The target was an HMA domain-containing protein from Burkholderiales.

Target sequence: MQEQFKVEGMSCQHCVKAVTQAIQDLDPDAQVKIDLPSGRVDVSAASPREEIRQAIQEAGYQAA

Starting antibody Fv, with heavy (HC) and light (LC) chains each numbered sequentially: VH: QVQLVQSGAEVVKPGASVKVSCKASGYASGGDVIHWVRQAPGQGLEWIGSIFTINGNTNYAQKFQGRATLTVDTSISTAYMELSRLRSDDTAVYYCTRRYYGDGESPFVWGKGTTVTVSS VL: DIVMTQTPLSLSVTPGQPASISCKSSQSLDLYNRENRVSWYLQKPGQSPQSLIYKASTRASGVPDRFSGSGSGTDFTLKISRVEAEDVGVYYCGQLHNLILTFGSGTKVEIK

Predicted structure:
């Protein structure tokens, strides 16, 4: 399944790694692509959108 | 390495408020969720609520809704927990904790705690 | 809220012997890899809690390999293969779901 998020507060590569790690902690097979300038996060995973959003928020970032 | 440094012990009277601080020290950048947890003497761990450092958005346990206020001052990397209308059963150690993400690890990191004593 | 029911409430262990602590969640944590949000903490006397295990089975950095976590669904276990004097304290399980932390009631581990 493909999900797209707009994620606020990502300003650096550490932020990108943290969000990626949080999603992969939820779903180890998730494919995560992050465009840092736009804050766009594309996720291919078996997990529902809301669970992915919660993982991003657990890492400290708001996701829409 | 990120550390959470908490403010010192407080002795307060019933009916008053207390404000506890939790400062992130060391180098930490990006967003964070700071959780507040308390432990009454001889008791277990009780979650109070959480706050996003990037925007100040909060979540509260139902028991603390309306009495606890979580805030953050990002300019000094400090989160605060204020508890109002204190009762003797609010005597506890108050902890801040956060989940660290880095180097493939994601454990919770805990502050050392702030003892709040509510005494007549 | 997910309730974590922890047993036993206390253990008295001969040094060098194994210990096992159980934690049951009120809802299955198999759905959507939610077990990855299960942690174990040790609170040594006079100290704050410290992480032992996160993601159900991953040891935190610096934690000896005599500590292991396992489980899925509703049932999670912390094992100490050989208890040492420094392992004394209160052990808690915990989980995070919808940004809400809940904890087990704790298990006090003592040396006899």
């Amino acid at each position: 399944m493909q999900e797209q998020f707009k994620v606020e507060g990502m300003s650096c590569q550490h932020c990108v790694k943290a969000v990626t790690q949080a999603i992969q902690d939820l779903d180890p097979d998730a494919q995560v692509k992050i465009d840092l300038p736009s804050g766009r996060v594309d996720v291919s995973a078996a997990s529902p959108r809301e669970e992915i959003r919660q993982a991003i928020q657990e890492a400290g970032y708001q996701a829409a | 390495q990120v550390q959470l440094v908490q403010s010192g012990a407080e002795v307060v009277k019933p009916g008053a408020s207390v404000k506890v601080s939790c400062k992130a020290s060391g180098y930490a950048s990006g967003g964070d969720v700071i959780h507040w947890v308390r432990q009454a003497p001889g008791q277990g761990l009780e979650w109070i609520g959480s706050i996003f450092t990037i925007n100040g958005n909060t979540n509260y346990a139902q028991k603390f809704q309306g009495r606890a206020t979580l805030t953050v001052d990002t300019s000094i990397s400090t989160a605060y927990m204020e508890l109002s209308r204190l009762r003797s059963d609010d005597t506890a150690v108050y902890y801040c904790t956060r989940r660290y993400y880095g180097d493939g690890e994601s454990p919770f990191v805990w502050g050392k705690g702030t003892t709040v004593t509510v005494s007549s | 809220d997910i309730v974590m029911t922890q047993t036993p409430l206390s253990l008295s262990v001969t040094p060098g012997q194994p210990a096992s602590i159980s934690c049951k969640s009120s809802q299955s944590l198999d759905l959507y890899n939610r077990e990855n949000r299960v942690s174990w903490y040790l609170q040594k006397p006079g100290q704050s809690p410290q992480s032992l295990i996160y993601k159900a089975s991953t040891r935190a950095s610096g934690v000896p390999d005599r500590f292991s976590g396992s489980g899925s669904g509703t049932d999670f276990t912390l094992k100490i293969s050989r208890v040492e004097a420094e392992d004394v304290g209160v052990y808690y399980c915990g989980q995070l779901h919808n940004l809400i932390l809940t904890f087990g009631s704790g298990t006090k581990v003592e040396i006899k």

All structures and changes in binding described here were computed, and none was checked by experiment.

Trial 1 applied HC D32N + HC N57K + HC R99L to the starting design, the first template, and the modelled interface was essentially unchanged. HC Arg99 in CDR-H3 had formed a salt bridge with target Glu58, which leucine only grazed. HC positions 32 and 57 remained marginal contacts. The salt bridge was therefore either dispensable or offset by the other substitutions. The template was retained.

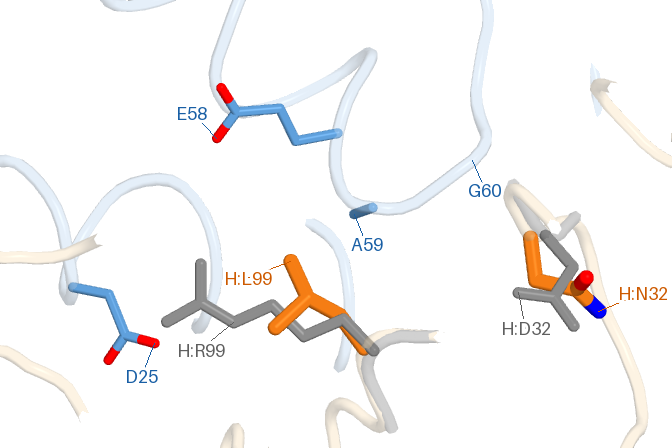
HC D32N and HC R99L are shown with target Asp25, Glu58, Ala59 and Gly60, with old side chains gray, new ones orange and target residues blue. Dashes in these pictures mark polar contacts in a single prediction; the description keeps to bonds found in a majority of the models.

With HC S29H + HC G31F + HC N55D in trial 2, the modelled interface deteriorated sharply. HC Phe31 in CDR-H1 kept the glycine's backbone hydrogen bond to target Tyr61 and added packing against that residue and Gly9. HC Asp55 gained a hydrogen bond to target Gln62, while HC His29 lost only faint contacts. These apparent gains did not explain the result.

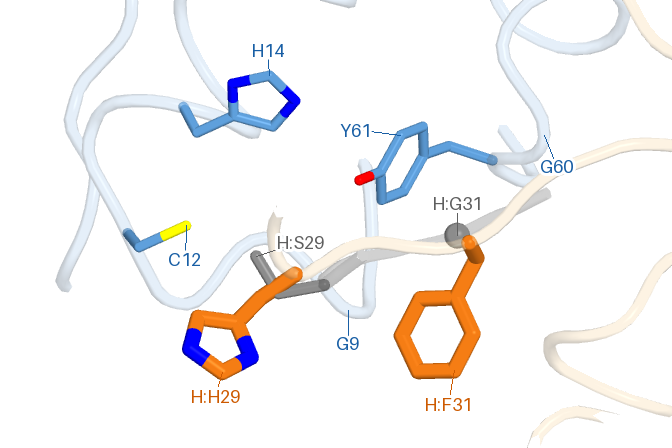
HC G31F and HC S29H are shown with target Gly9, Cys12, His14, Gly60 and Tyr61.

Trial 3 tested HC G104R and produced a large deterioration in the modelled interface. The backbone of HC Gly104 in CDR-H3 had hydrogen-bonded to Gln21 on a target helix, whereas arginine made no stable contact. Glycine is small and adopts backbone angles unfavorable to other residues, either of which may have let the loop approach Gln21.

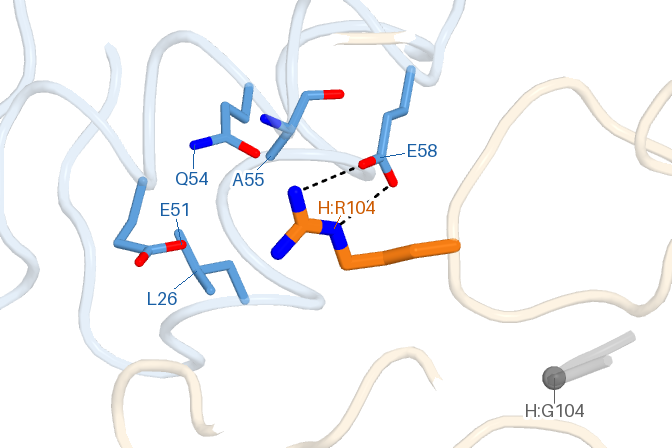
HC G104R is shown with target Leu26, Glu51, Gln54, Ala55 and Glu58, with the template superimposed on the variant's pose.

HC F52E + HC R99H + HC E105T, in trial 4, caused the modelled interface to deteriorate severely. HC Phe52 in CDR-H2 had lain against target Gln57, Gly60 and Gln62. The antibody now adopted another pose, with HC Glu52 against target Gln31, and both the HC Arg99 salt bridge and the HC Glu105 backbone bond to target Gln21 disappeared. Charging a nonpolar packing position was a plausible cause, although it was not tested separately.

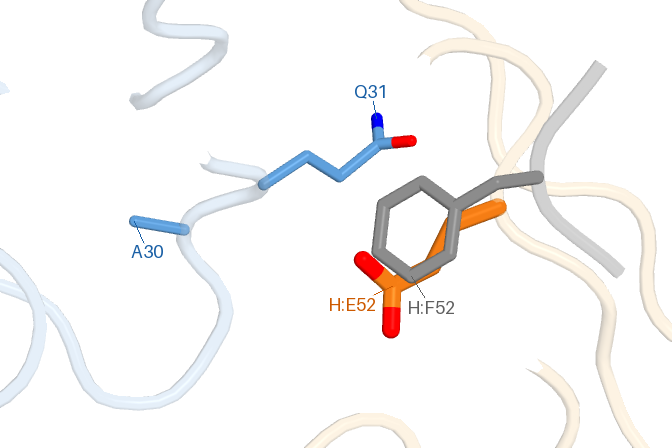
HC F52E is shown with target Ala30 and Gln31, with the template overlaid on the variant's pose.

In trial 5, HC V33N + HC N57G + LC R37H led the modelled interface to deteriorate. LC His37 in CDR-L1 replaced the arginine's salt bridge to target Glu58 with a hydrogen bond, and both HC positions stayed peripheral. Some contacts formed elsewhere, but CDR-H3 lost packing on target Ala18 and hydrogen bonds to Gln21 and Asp25. Its looser hold on this helix may have outweighed the gains.

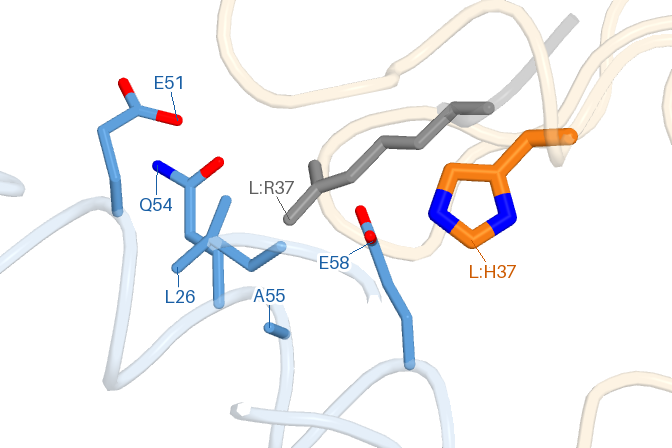
LC R37H is shown with target Leu26, Glu51, Gln54, Ala55 and Glu58.

Trial 6 introduced HC G30V, and the modelled interface improved. HC Gly30 had only brushed target Cys15 and Tyr61, but valine packed against Cys15. A compact hydrocarbon side chain suits the fairly nonpolar sulfur of cysteine, and this contact probably supplied the gain. The variant became the template.

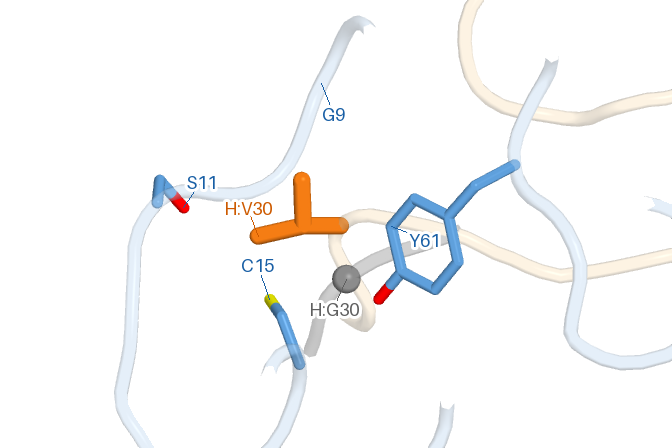
HC G30V is shown with target Gly9, Ser11, Cys15 and Tyr61.

After HC V30L in trial 7, the modelled interface deteriorated. Leucine lost the packing on target Cys15 and merely skimmed Cys12, Cys15 and Tyr61, and a new hydrogen bond from LC Asn36 to the target Leu26 backbone did not compensate. Shape seemed to matter more than hydrophobicity, since leucine is longer than valine and branches farther from the backbone.

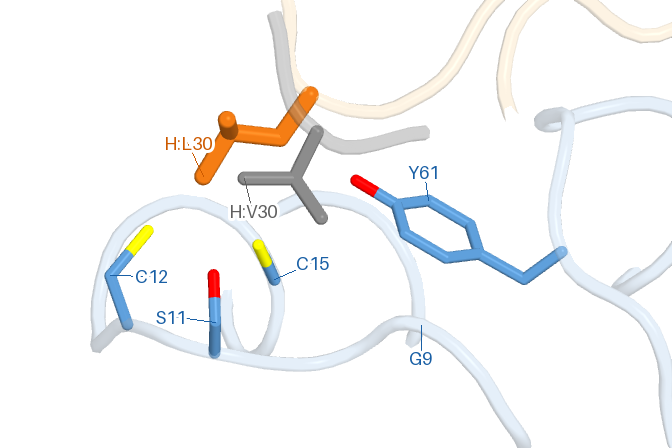
HC V30L is shown with target Gly9, Ser11, Cys12, Cys15 and Tyr61.

Trial 8 examined HC V33N alone, which made the modelled interface deteriorate greatly. No reliable pose emerged, although HC Val33 had made only light contact with target Gln57, Glu58 and Gly60. Valine may have supported the surrounding loops in a way that polar asparagine could not. The same substitution had been less damaging in trial 5, so its cost appeared to depend on context.

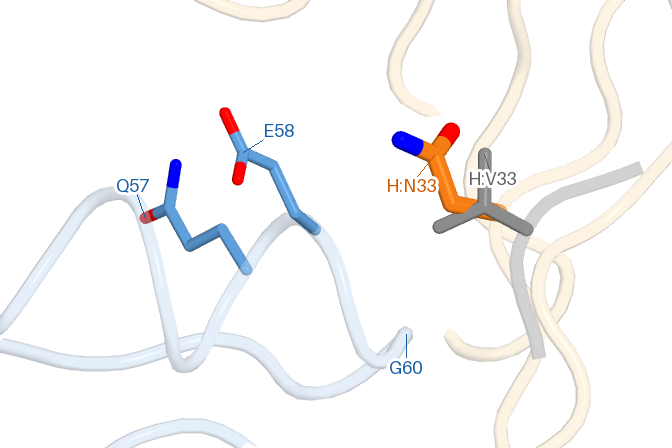
HC V33N is shown with target Gln57, Glu58 and Gly60.

Trial 9 combined HC V30S + HC D32P + HC P107T + LC L96Q, and a steep deterioration of the modelled interface followed. The antibody could not be placed with confidence. The substitutions removed the nonpolar side chains that had packed on target Cys15 (HC Val30) and Glu58 (LC Leu96). Adding a proline to CDR-H1 and removing one from CDR-H3 could also have reshaped both loops, and these effects could not be separated.

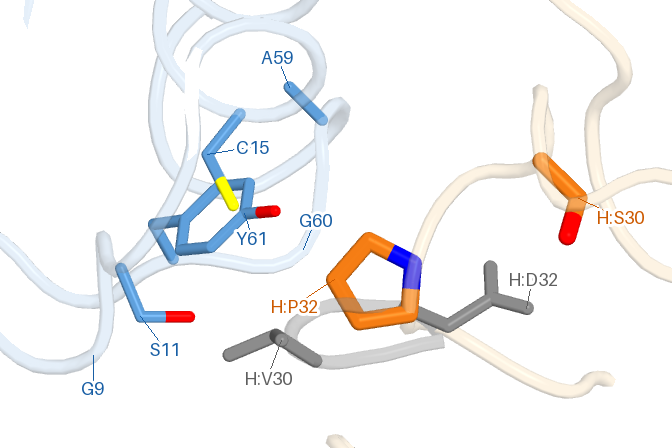
HC V30S and HC D32P are shown with target Gly9, Ser11, Cys15, Ala59, Gly60 and Tyr61, with the variant placed on the template's pose.

With HC V30G + HC F52L + LC E35K in trial 10, the modelled interface improved. Restoring HC Gly30 gave up the packing on target Cys15. HC Leu52 kept the phenylalanine's contacts with target Gly60 and Gln62 and exchanged Gln57 for Tyr61, while HC Ile54 gained packing on target Glu8 and Gly9, and HC Val33 on Glu58. The smaller leucine may have let CDR-H2 settle closer. LC Lys35 made no stable contact, but its charge may have suited this acidic face of the target. The substitutions were carried forward together as the new template.

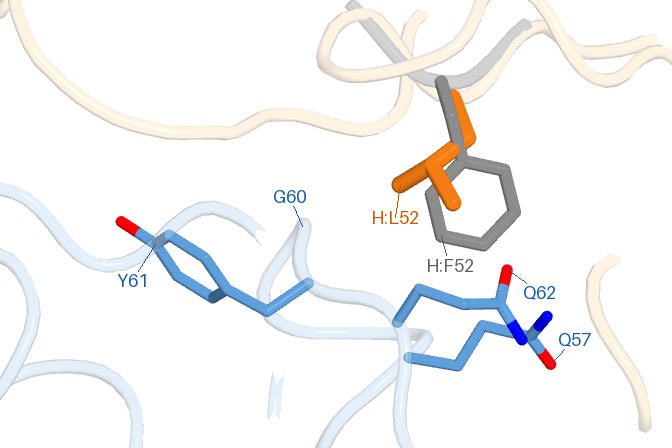
HC F52L is shown with target Gln57, Gly60, Tyr61 and Gln62.

Trial 11, HC Y101L + HC D103M + LC N36L, saw the modelled interface deteriorate markedly. The ring of HC Tyr101 had covered target Ala18, Gln21, Ala22 and Ala59, and leucine held none of them. HC Met103 remained marginal, and LC Leu36 packed on target Asp25 but could not reproduce the asparagine's hydrogen bond to its backbone. CDR-H3 also lost its bonds to target Gln21 and Asp25, and HC Glu105 came close to the like-charged Asp25. The tyrosine may have anchored the loop by filling the space over the small alanines.

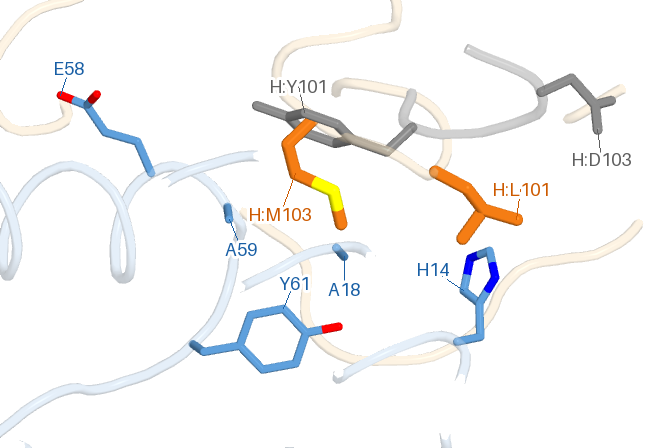
HC Y101L and HC D103M are shown with target His14, Ala18, Glu58, Ala59 and Tyr61, with the template superimposed on the variant's pose.

LC L96E, in trial 12, brought a large deterioration in the modelled interface. LC Leu96 in CDR-L3 had packed against target Glu58, and the variant gave no dependable pose. Glutamate would have replaced a nonpolar contact with a carboxylate beside another carboxylate, making repulsion a likely contributor.

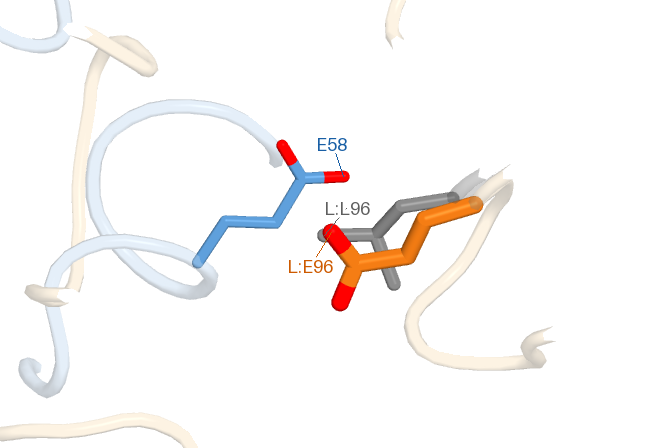
LC L96E is shown with target Glu58, with the variant placed on the template's pose.

When trial 13 introduced HC G31M, the modelled interface deteriorated substantially. Methionine packed on target Tyr61, but the glycine's backbone hydrogen bond to that residue was lost. So were the backbone bond between HC Asp32 and target Gly60 and the packing of HC Leu52 on target Tyr61 and Gln62. Together with the phenylalanine in trial 2, this suggested that bulk at HC position 31 was poorly accommodated even when it added contact.

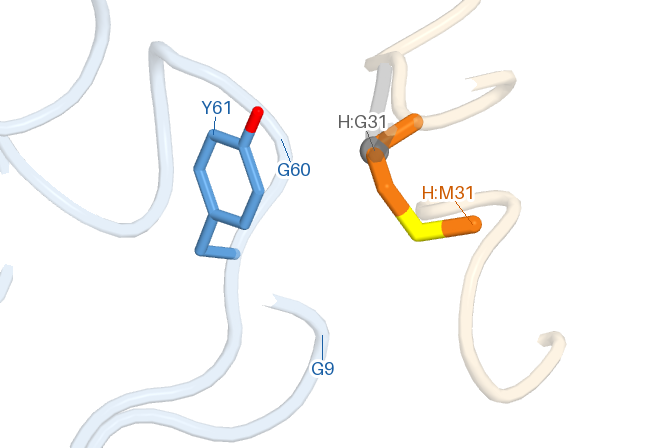
HC G31M is shown with target Gly9, Gly60 and Tyr61.

Trial 14 made HC D32N + HC L52I + HC I54F, and the modelled interface deteriorated. HC Ile52 retained only target Gly60, and HC Phe54 only Glu8 and Gly9, so both lost their packing on Tyr61 and Gln62. HC Asn32 also lacked the backbone bond to target Gly60. New CDR-L3 backbone bonds to target Glu58 did not make up the difference. As CDR-H2 remained nonpolar at both positions, a poorer fit seemed the likeliest reason.

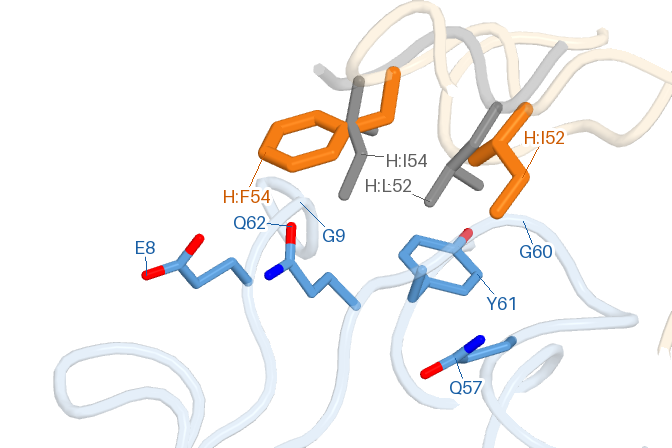
HC I54F and HC L52I are shown with target Glu8, Gly9, Gln57, Gly60, Tyr61 and Gln62.

Under HC G104Q + LC Y32Q + LC H97N + LC L99H in trial 15, the modelled interface deteriorated heavily. No trustworthy pose was found. LC Tyr32 had packed on target Pro48 and Glu51, and LC Leu99 on Gln57 and Glu58, and both became more polar, while LC His97 had contributed little contact. The replacement of HC Gly104, costly on its own with arginine, was another possible cause.

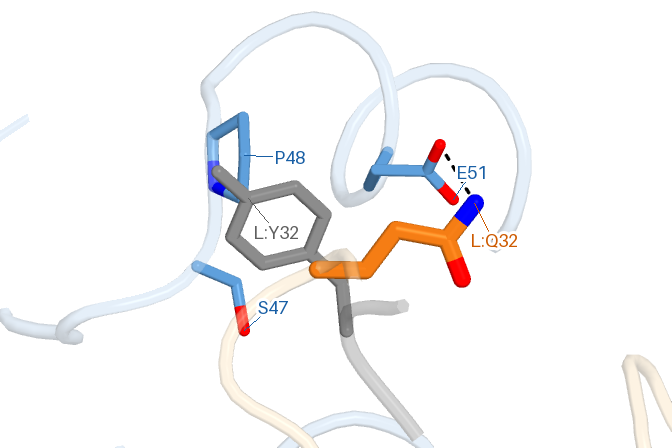
LC Y32Q is shown with target Ser47, Pro48 and Glu51.

Trial 16 applied HC D32N + HC E105R + LC R37H + LC T58N, and the modelled interface improved. HC Arg105 kept the backbone bond to target Gln21, and new backbone bonds joined HC Asp103 to target Gln21 and HC Tyr101 to target His14. Reversing the charge at HC position 105 may have eased the loop's approach near target Asp25, although the arginine formed no salt bridge.

The gain came despite several losses. LC His37 traded the arginine's salt bridges with target Glu51 and Glu58 for a hydrogen bond to Glu58, HC Asn32 lost the backbone bond to target Gly60, and HC Ser106 lost its bond to target Asp25. LC position 58 made no stable contact before or after. No single substitution could be credited, and all were carried forward.

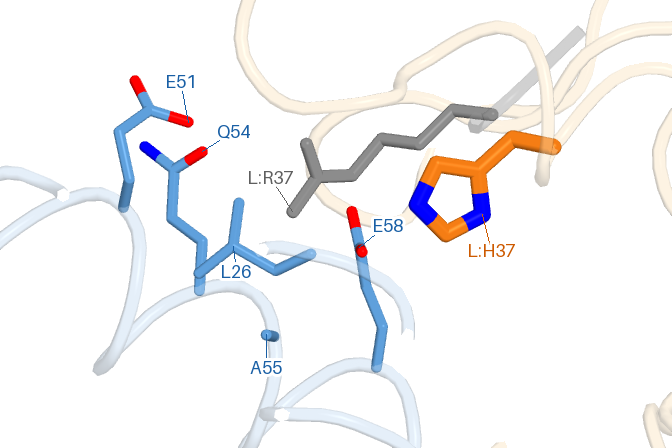
LC R37H is shown with target Leu26, Glu51, Gln54, Ala55 and Glu58.

This variant was the best design overall, with a confidently modelled interface far improved over the start. It carried HC D32N + HC F52L + HC E105R + LC E35K + LC R37H + LC T58N.

Final sequence: VH: QVQLVQSGAEVVKPGASVKVSCKASGYASGGNVIHWVRQAPGQGLEWIGSILTINGNTNYAQKFQGRATLTVDTSISTAYMELSRLRSDDTAVYYCTRRYYGDGRSPFVWGKGTTVTVSS VL: DIVMTQTPLSLSVTPGQPASISCKSSQSLDLYNRKNHVSWYLQKPGQSPQSLIYKASNRASGVPDRFSGSGSGTDFTLKISRVEAEDVGVYYCGQLHNLILTFGSGTKVEIK

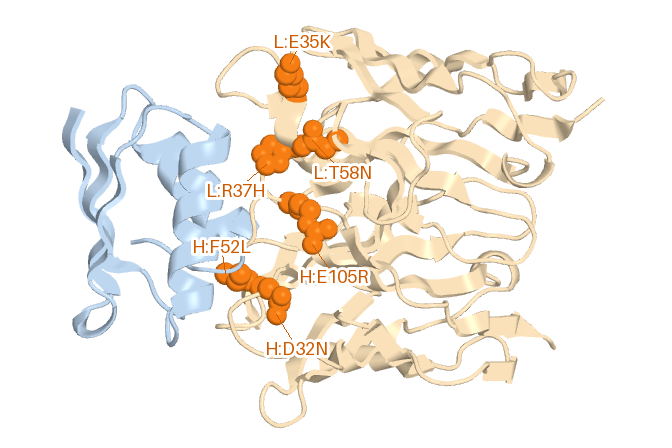
The whole final complex is shown with the target pale blue, the binder pale orange and side chains that differ from the start as orange spheres.

For this target, the predictions favored a CDR-H3 that spread the ring of HC Tyr101 over target Ala18, Ala22 and Ala59, kept HC Gly104, and offered its backbone from HC Gly102 to Arg105 to target Gln21. Around target Gly60, Tyr61 and Gln62, they favored HC Gly31 for close backbone approach and aliphatic packing by HC Leu52 and Ile54, with HC Val33 against neighboring Glu58. Valine at HC position 30 was useful but not required.

The target's acidic residues were best met by a mixture of charge, hydrogen bonding and packing. LC Arg34 paired with target Glu51 and LC Lys55 with Asp25, while LC Asn33 and Asn36 bonded to the Asp25 backbone. LC Tyr32 covered target Leu26 and Pro48, and LC His37 and Leu99 engaged Glu58 without a salt bridge. The predictions disfavored bulky replacements for HC Gly31 or Gly104, leucine at HC position 30, asparagine at HC position 33 and an acid at LC position 96, as well as combinations that removed HC Tyr101 or made the nonpolar packing positions polar.